Designing a nanobody against a HicA family toxin

The target is a bacterial addiction module toxin of the HicA family. Its binding site is largely helical, with hydrophobic side chains set among charged ones.

Target sequence: MPRLRRLSAREILRILRVFGFSVVATRGSHAKLKRKIEGGPPQILTVPLHRELAPGTVQAIYRQALRFVSEEELRPHFYGPD

Starting nanobody sequence: QVQLVESGGGLVQPGGSLRLSCAASGFTFSRHVMNWVRQPPGKGLEWVSAISSKGRSRYYADSVEGRFTIIRDNDKKMVYLQMTSLKTEDTAVYYCARVRPYSPSDSEPLNAPEGQGTQVTVSS

Folding the sequences together gives this model.
Amino acid sequence: MPRLRRLSAREILRILRVFGFSVVATRGSHAKLKRKIEGGPPQILTVPLHRELAPGTVQAIYRQALRFVSEEELRPHFYGPD
Amino acid sequence: QVQLVESGGGLVQPGGSLRLSCAASGFTFSRHVMNWVRQPPGKGLEWVSAISSKGRSRYYADSVEGRFTIIRDNDKKMVYLQMTSLKTEDTAVYYCARVRPYSPSDSEPLNAPEGQGTQVTVSS
């Protein structure tokens, strides 16, 4: 069973950056990330900026990102080998 | 053995154009997101562009959007960066990079360069 990685907010931002998401705003303890696409609305993600993220929060970020990044491409960053 | 070989750099005037090439071998190219990153003189690595593994999605840093185009050919295992309207601030060594999965035991960036890079110098 692949295991969800223990990821910090900084590590998640670095992962999402290589897929083209950049931080465009910070509101309180959350970062707003944006990725432009041609012919459609921009793609928006929200990432909590706490020093430690609960596994449920990491999983919620993963599910949010799956709306825009294929699971084949995203899963290896969030889940370790069996 | 993974190899990424960048080429096509050179000296150009502001407003000029260049096409960079990247030949890849030693990994399953069509399963990897590819990036271009660059290192300006005396600075760290800067993300430039990304292309999805199938080539259907392309993304750019704000500083290059509208001027650069990333292209891939999965049959030839090639990535390209078509650069137009070049500016002096585009001067850098350019690297193509495969995106590797995050690993807590690895201190290297996910898109760490694995090739020699190709120098682009924009100067009047």
């Amino acid at each position: 069973m692949p295991r969800l990685r223990r990821l910090s907010a900084r590590e998640i931002l670095r992962i999402l950056r290589v897929f083209g998401f950049s931080v465009v705003a910070t509101r309180g303890s959350h970062a707003k990330l944006k990725r432009k696409i041609e012919g459609g609305p921009p793609q928006i993600l929200t990432v909590p900026l706490h020093r430690e993220l609960a596994p449920g929060t990491v999983q919620a970020i993963y599910r949010q990102a799956l709306r825009f990044v294929s699971e084949e491409e995203l899963r290896p960053h969030f889940y370790g080998p069996d | 053995q993974v190899q990424l070989v960048e080429s096509g750099g050179g000296l150009v005037q502001p407003g000029g154009s260049l096409r960079l090439s990247c030949a890849a071998s030693g990994f399953t190219f069509s399963r990897h997101v590819m990036n271009w990153v660059r290192q300006p003189p005396g600075k760290g690595l800067e993300w430039v562009s990304a292309i999805s593994s199938k080539g259907r999605s392309r993304y750019y840093a704000d500083s290059v959007e509208g001027r650069f185009t990333i292209i891939r050919d999965n049959d030839k295992k090639m990535v390209y960066l078509q650069m137009t309207s070049l500016k002096t601030e585009d001067t850098a060594v350019y690297y193509c990079a495969r995106v590797r999965p995050y690993s807590p035991s690895d201190s290297e960036p996910l898109n760490a360069p694995e090739g020699q890079g190709t120098q682009v110098t924009v100067s009047s």

Numbering runs sequentially along each chain rather than by an antibody scheme. Every swap is made in the binder, on the best design so far, and judged against that design. All structures and binding effects here are computed and would need confirming by experiment.

Val99, in the binder's CDR3 loop, rests against target Val18. Should we expect Val99→Ile to boost binding?

Result: No, expect a steep decline. No reliable binding pose emerges, which suggests there is little room for an extra carbon.

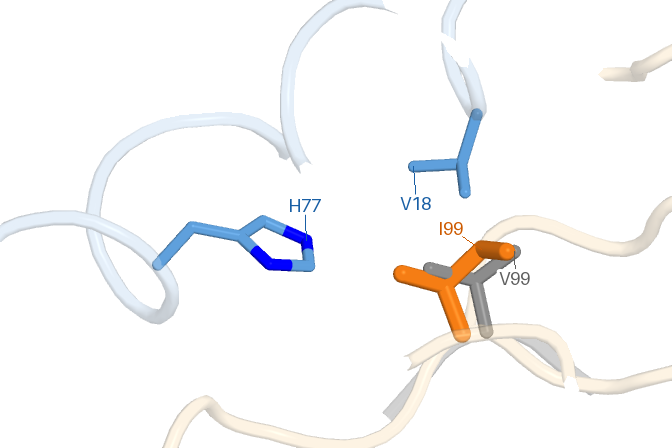
Val99→Ile, with the old side chain gray, the new one orange, and target Val18 and His77 blue. These views use one predicted model apiece and draw its polar contacts as dashes; the text goes by what most predictions agree on, which may be fewer bonds.

Ala112, late in CDR3, has no lasting contact with the target. Does Ala112→Asp make the binder stick better?

Result: No, predicted binding is much worse, and the binder's placement becomes uncertain. Direct contacts do not explain the loss.

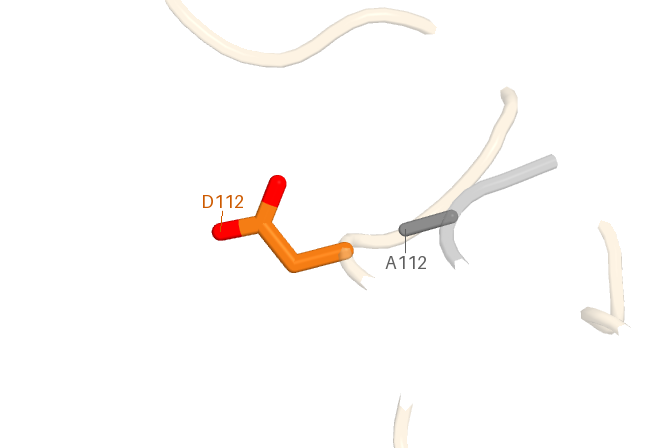
Ala112→Asp, with no target residue close enough to draw.

Tyr59, just beyond the CDR2 loop, lies against target Arg35 and hydrogen-bonds to it. Is Tyr59→Trp favourable or unfavourable?

Result: Unfavourable, by prediction. Tryptophan touches target Arg35 and Phe19, and binder Arg58 gains a salt bridge to target Glu38. Losing the hydroxyl's hydrogen bond may outweigh those additions.

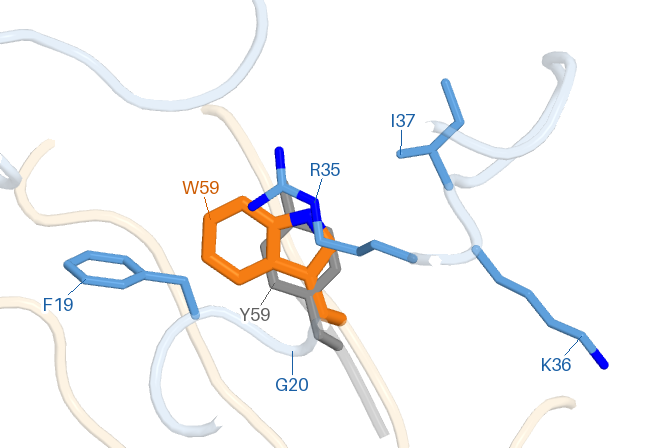
Tyr59→Trp beside target Phe19, Arg35 and Lys36.

Ser52 in CDR2 only grazes target Glu73. Should we expect Ser52→Arg to help?

Result: No, expect a large decline. Arginine forms a salt bridge with target Glu73 and a hydrogen bond with Ser70, but binder Glu65 loses its salt bridge to target Lys36, and binder Leu110 leaves target Val18. Fitting the long side chain probably costs more elsewhere than it gains locally.

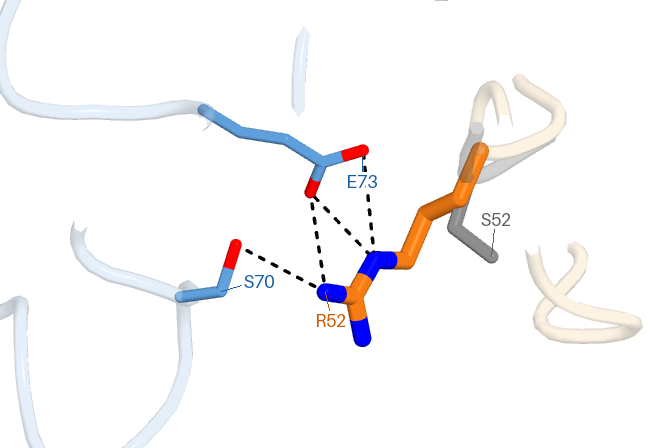
Ser52→Arg beside target Ser70 and Glu73.

Its neighbour Ser53 hydrogen-bonds to target Glu73 through both backbone and side chain. Does Ser53→Arg improve binding?

Result: No, predicted binding falls sharply, with no dependable pose. Despite its complementary charge, arginine is probably too long to reproduce serine's close bonds.

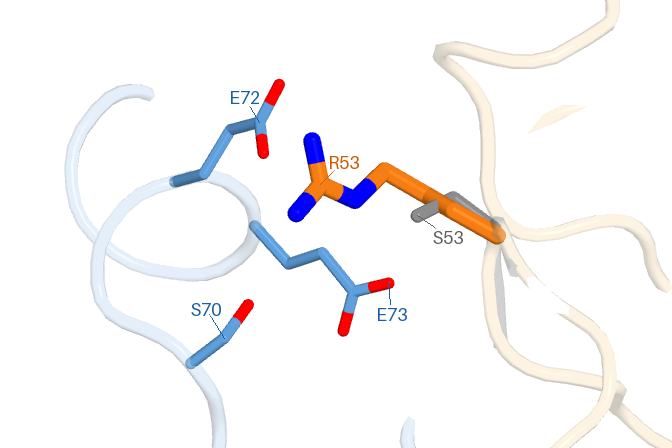
Ser53→Arg laid onto the earlier pose, near target Ser70, Glu72 and Glu73.

Leu110 in CDR3 covers target Ile15 and Val18. Is Leu110→Asn favourable or unfavourable?

Result: Strongly unfavourable in the prediction, which cannot place the binder with confidence. A polar amide is likely a poor partner for these hydrophobic helix residues.

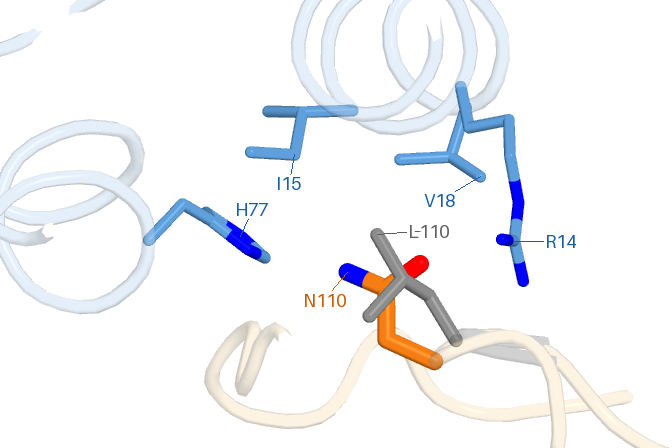
Leu110→Asn laid onto the earlier pose, near target Ile15 and Val18.

Pro104, midway along CDR3, brushes target Arg5. Should we expect a boost from Pro104→Gln?

Result: No, expect little change. Glutamine hydrogen-bonds to the backbone of target Arg6, perhaps merely replacing a bond to water. The swap is not kept.

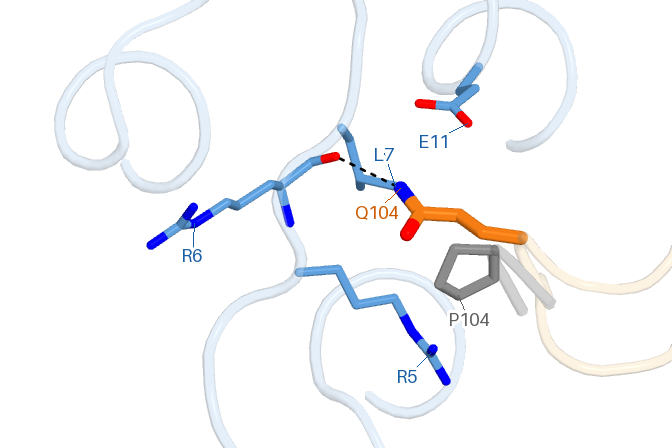
Pro104→Gln beside target Arg5, Arg6 and Glu11.

Tyr102 in CDR3 touches target Arg5, Leu7, Glu11, Ile15 and His77, with a hydrogen bond to Glu11 and backbone hydrogen bonds to Arg5 and His77. Does Tyr102→Leu tighten binding?

Result: No, computed binding is far worse, and no convincing complex forms. Branched leucine may fit poorly where the flat ring lies.

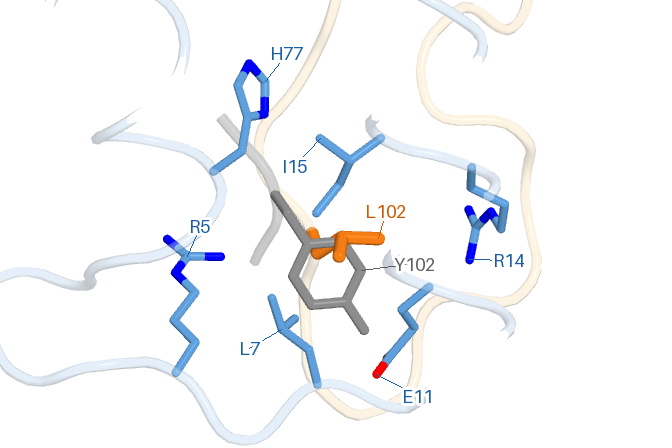
Tyr102→Leu among target Arg5, Glu11, Ile15 and His77.

Back at binder Ser53, the hydrogen-bond partner of target Glu73, is Ser53→His favourable or unfavourable?

Result: Very unfavourable, as modelled, with the pose left in doubt. Histidine and arginine can both donate hydrogen bonds, so serine's small size seems to matter.

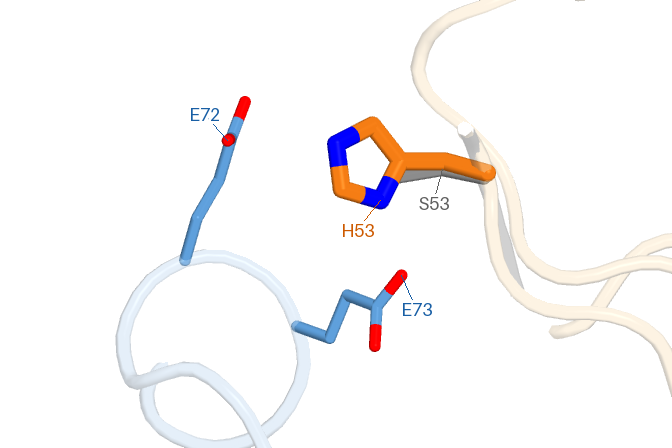
Ser53→His laid onto the earlier pose, near target Glu72 and Glu73.

Asn35, at the end of CDR1, hydrogen-bonds to the backbone of target Val18. Should we expect Asn35→Phe to strengthen binding?

Result: No, expect a severe drop. The binder finds no trustworthy pose, plausibly because phenylalanine adds bulk and cannot make that bond.

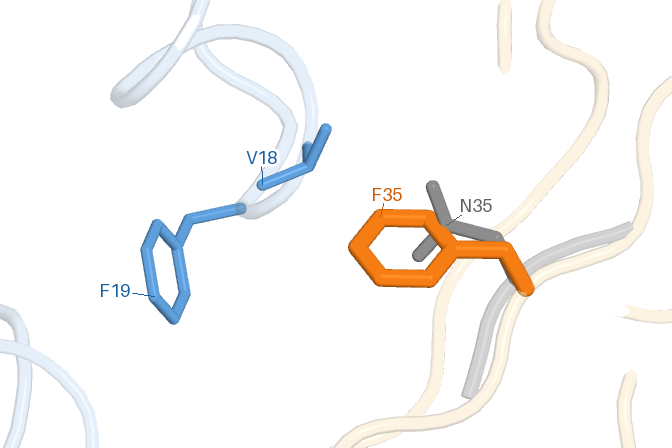
Asn35→Phe laid onto the earlier pose, near target Val18 and Phe19.

Binder Tyr102 makes backbone hydrogen bonds with target Arg5 and His77. Does Tyr102→Pro make the binder hold better?

Result: No, predicted binding is much weaker and the pose unresolved. Proline lacks a backbone NH and restricts the chain, which may distort the loop here.

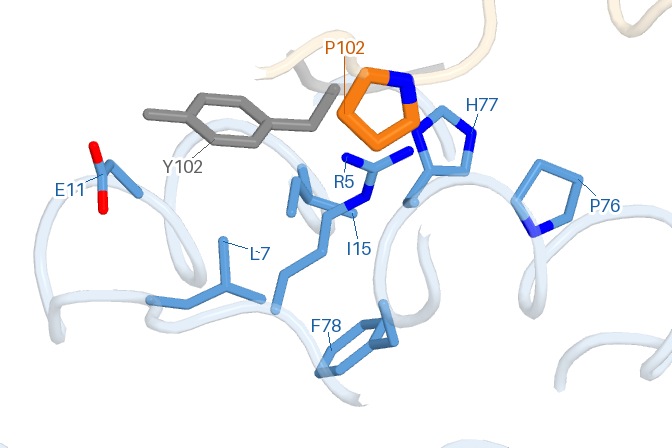
Tyr102→Pro laid onto the earlier pose, near target Arg5, Glu11 and His77.

Return to binder Leu110, sitting on target Ile15 and Val18. Is Leu110→Pro favourable or unfavourable?

Result: Favourable, by prediction. Proline keeps both contacts and adds target Arg14, while binder Asn35 settles against target Val18. Its compact, nonpolar ring may let the binder sit closer to the helix. This becomes the best design so far.

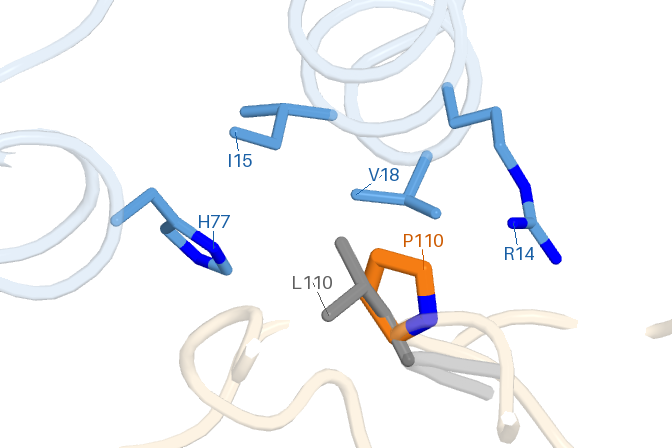
Leu110→Pro beside target Arg14, Ile15 and Val18.

With Pro110 in place, binder Tyr102 touches target Leu7, Glu11 and Ile15 and keeps its bonds to Arg5 and Glu11. Should we expect Tyr102→Arg to boost binding?

Result: No, expect a large decline. Arginine only skims target Arg5, the pose shifts, and binder Asn35 and Pro110 lose their packing against target Val18. A flexible, charged chain probably suits this partly hydrophobic patch poorly.

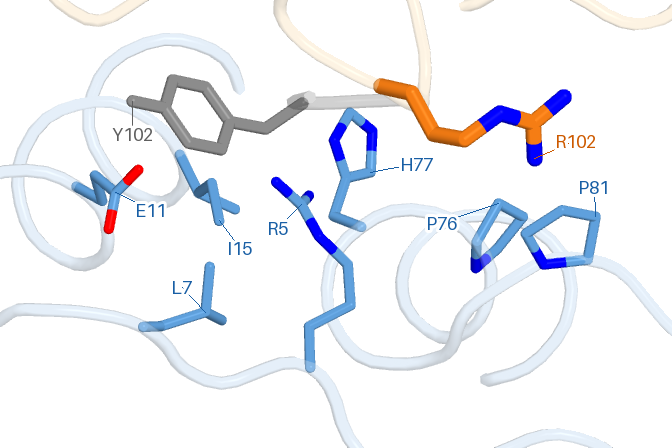
Tyr102→Arg among target Arg5, Leu7, Glu11 and Ile15.

Take the same tyrosine, bonded to target Glu11. Does Tyr102→Lys improve the grip?

Result: No, modelled binding is far worse, without a credible pose. As with arginine, a nearby glutamate appears insufficient to make a positive charge welcome.

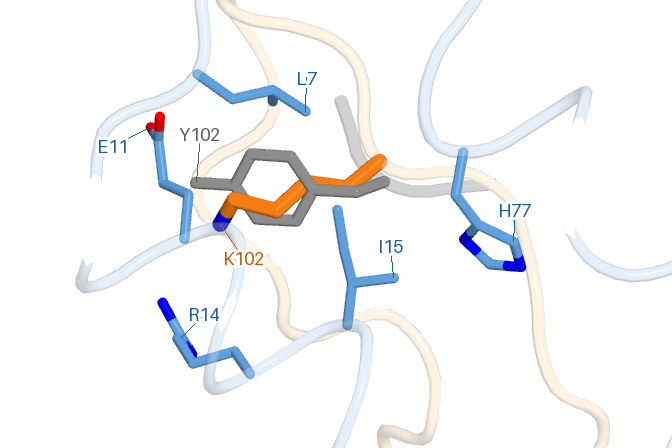
Tyr102→Lys laid onto the earlier pose, near target Leu7, Glu11 and Ile15.

Binder Pro104 now makes only glancing contact with target Glu11. Is Pro104→Ser favourable or unfavourable?

Result: Favourable, as computed. Serine has no persistent target contact, but binder Pro101 gains target His77 while binder Tyr102 leaves target Leu7. The benefit may be indirect, through a loop freer to resettle. The best design so far now carries Ser104 and Pro110.

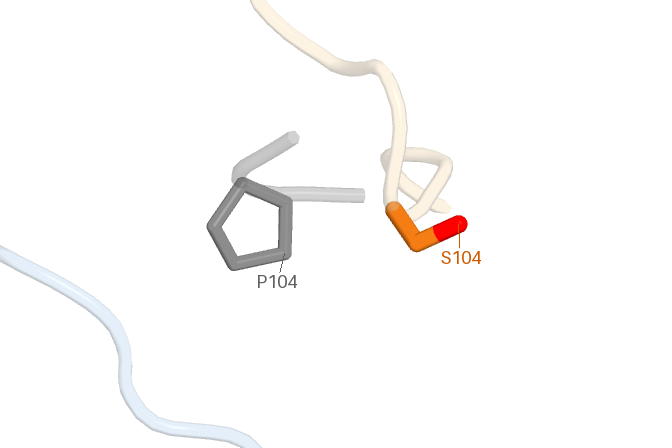
Pro104→Ser, with the old binder laid onto the new pose and no target residue close enough to draw.

Binder Pro110 lies against target Arg14, Ile15 and Val18. With Ser104 present, should we expect Pro110→Leu to help?

Result: No, expect a steep decline. Leucine loses target Arg14, and binder Asn35 and Pro101 stop packing against target Val18 and His77, respectively. Binder Tyr102 regains target Leu7 and bonds to Glu11 and His77, but the fit around proline apparently matters more.

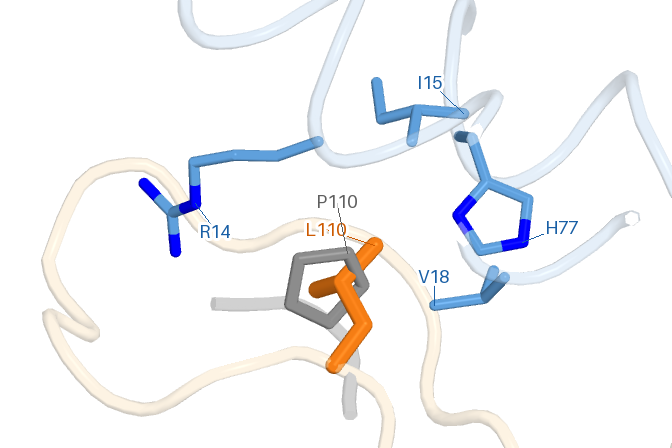
Pro110→Leu beside target Arg14, Ile15 and Val18.

In the best design so far, Tyr102 rests on target Glu11 and Ile15, with a backbone hydrogen bond to Arg5. Does Tyr102→Phe make the binder stick better?

Result: No, predicted binding is worse. The ring keeps its packing, but the Arg5 bond goes, as does binder Pro101's contact with target His77. The hydroxyl may help position the ring and its loop.

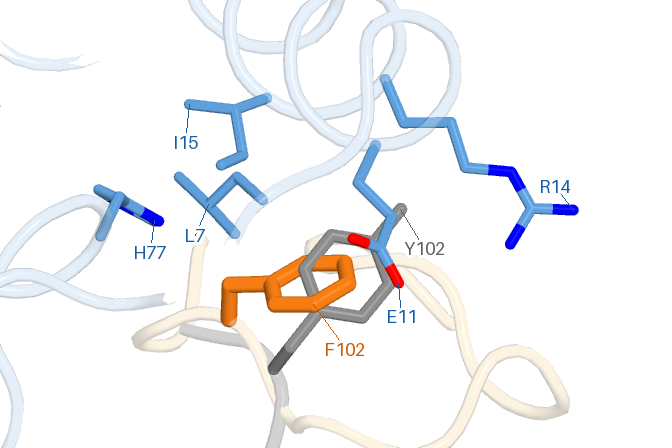
Tyr102→Phe beside target Glu11, Ile15 and His77.

Starting again from binder Tyr102 on target Glu11 and Ile15, is Tyr102→Lys favourable or unfavourable alongside Ser104?

Result: Strongly unfavourable in the prediction, again with no reliable pose. The altered loop seems no better able to accommodate a long, positive side chain.

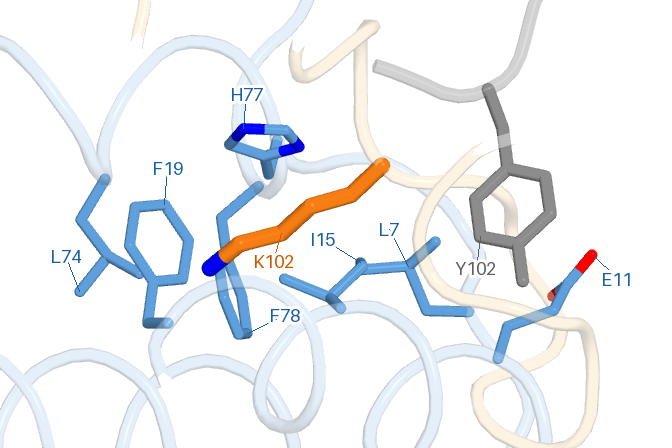
Tyr102→Lys laid onto the earlier pose, near target Glu11, Ile15 and His77.

Binder Tyr102 still contacts target Arg5, Glu11 and Ile15. Should we expect Tyr102→Gly to boost binding?

Result: No, expect roughly no change. Glycine barely reaches target Arg5 and Pro76, but binder Ser104 now hydrogen-bonds to target Arg5 and Glu11 and lies against Glu11. Serine probably compensates, using room that a larger replacement would occupy. The swap is not kept.

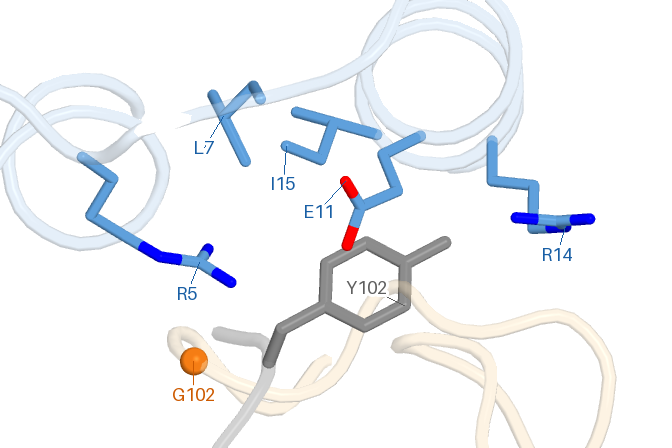
Tyr102→Gly beside target Arg5, Glu11 and Ile15.

The best design overall carries Pro104→Ser + Leu110→Pro. It is predicted to bind far better than the start, with a confidently modelled interface.

Final sequence: QVQLVESGGGLVQPGGSLRLSCAASGFTFSRHVMNWVRQPPGKGLEWVSAISSKGRSRYYADSVEGRFTIIRDNDKKMVYLQMTSLKTEDTAVYYCARVRPYSSSDSEPPNAPEGQGTQVTVSS

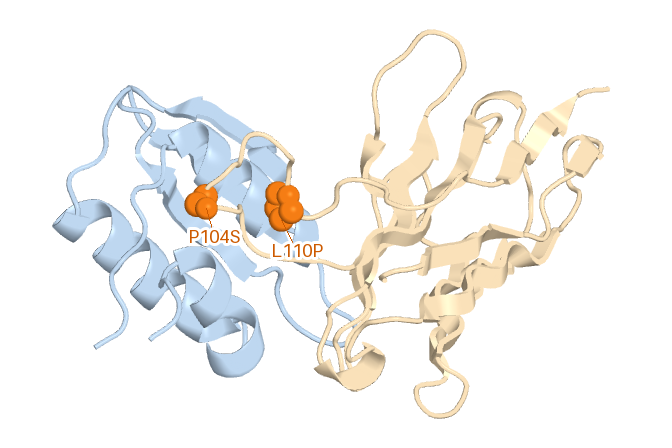
The final complex, with the target pale blue, the binder pale orange, and binder Ser104 and Pro110 as orange spheres.

The predictions favour compact, nonpolar side chains against the target helix bearing Arg14, Ile15 and Val18: proline at binder position 110 and valine at 99. Around them, they favour keeping the hydrogen bonds from binder Asn35 to the target's Val18 backbone, Ser53 to target Glu73, and Tyr59 to target Arg35. Binder Val33, Trp47, Pro101 and Asn111 add packing, and Asp62 and Glu65 form salt bridges with target Lys36, though no swap tests these positions.

In the middle of CDR3, the predictions favour serine at 104 and tyrosine at 102, with glycine at 102 about as good when Ser104 is present. They argue against extra bulk at binder positions 35, 52, 53, 59 and 99, asparagine at 110, aspartate at 112, and leucine, proline, phenylalanine or a positive charge at 102.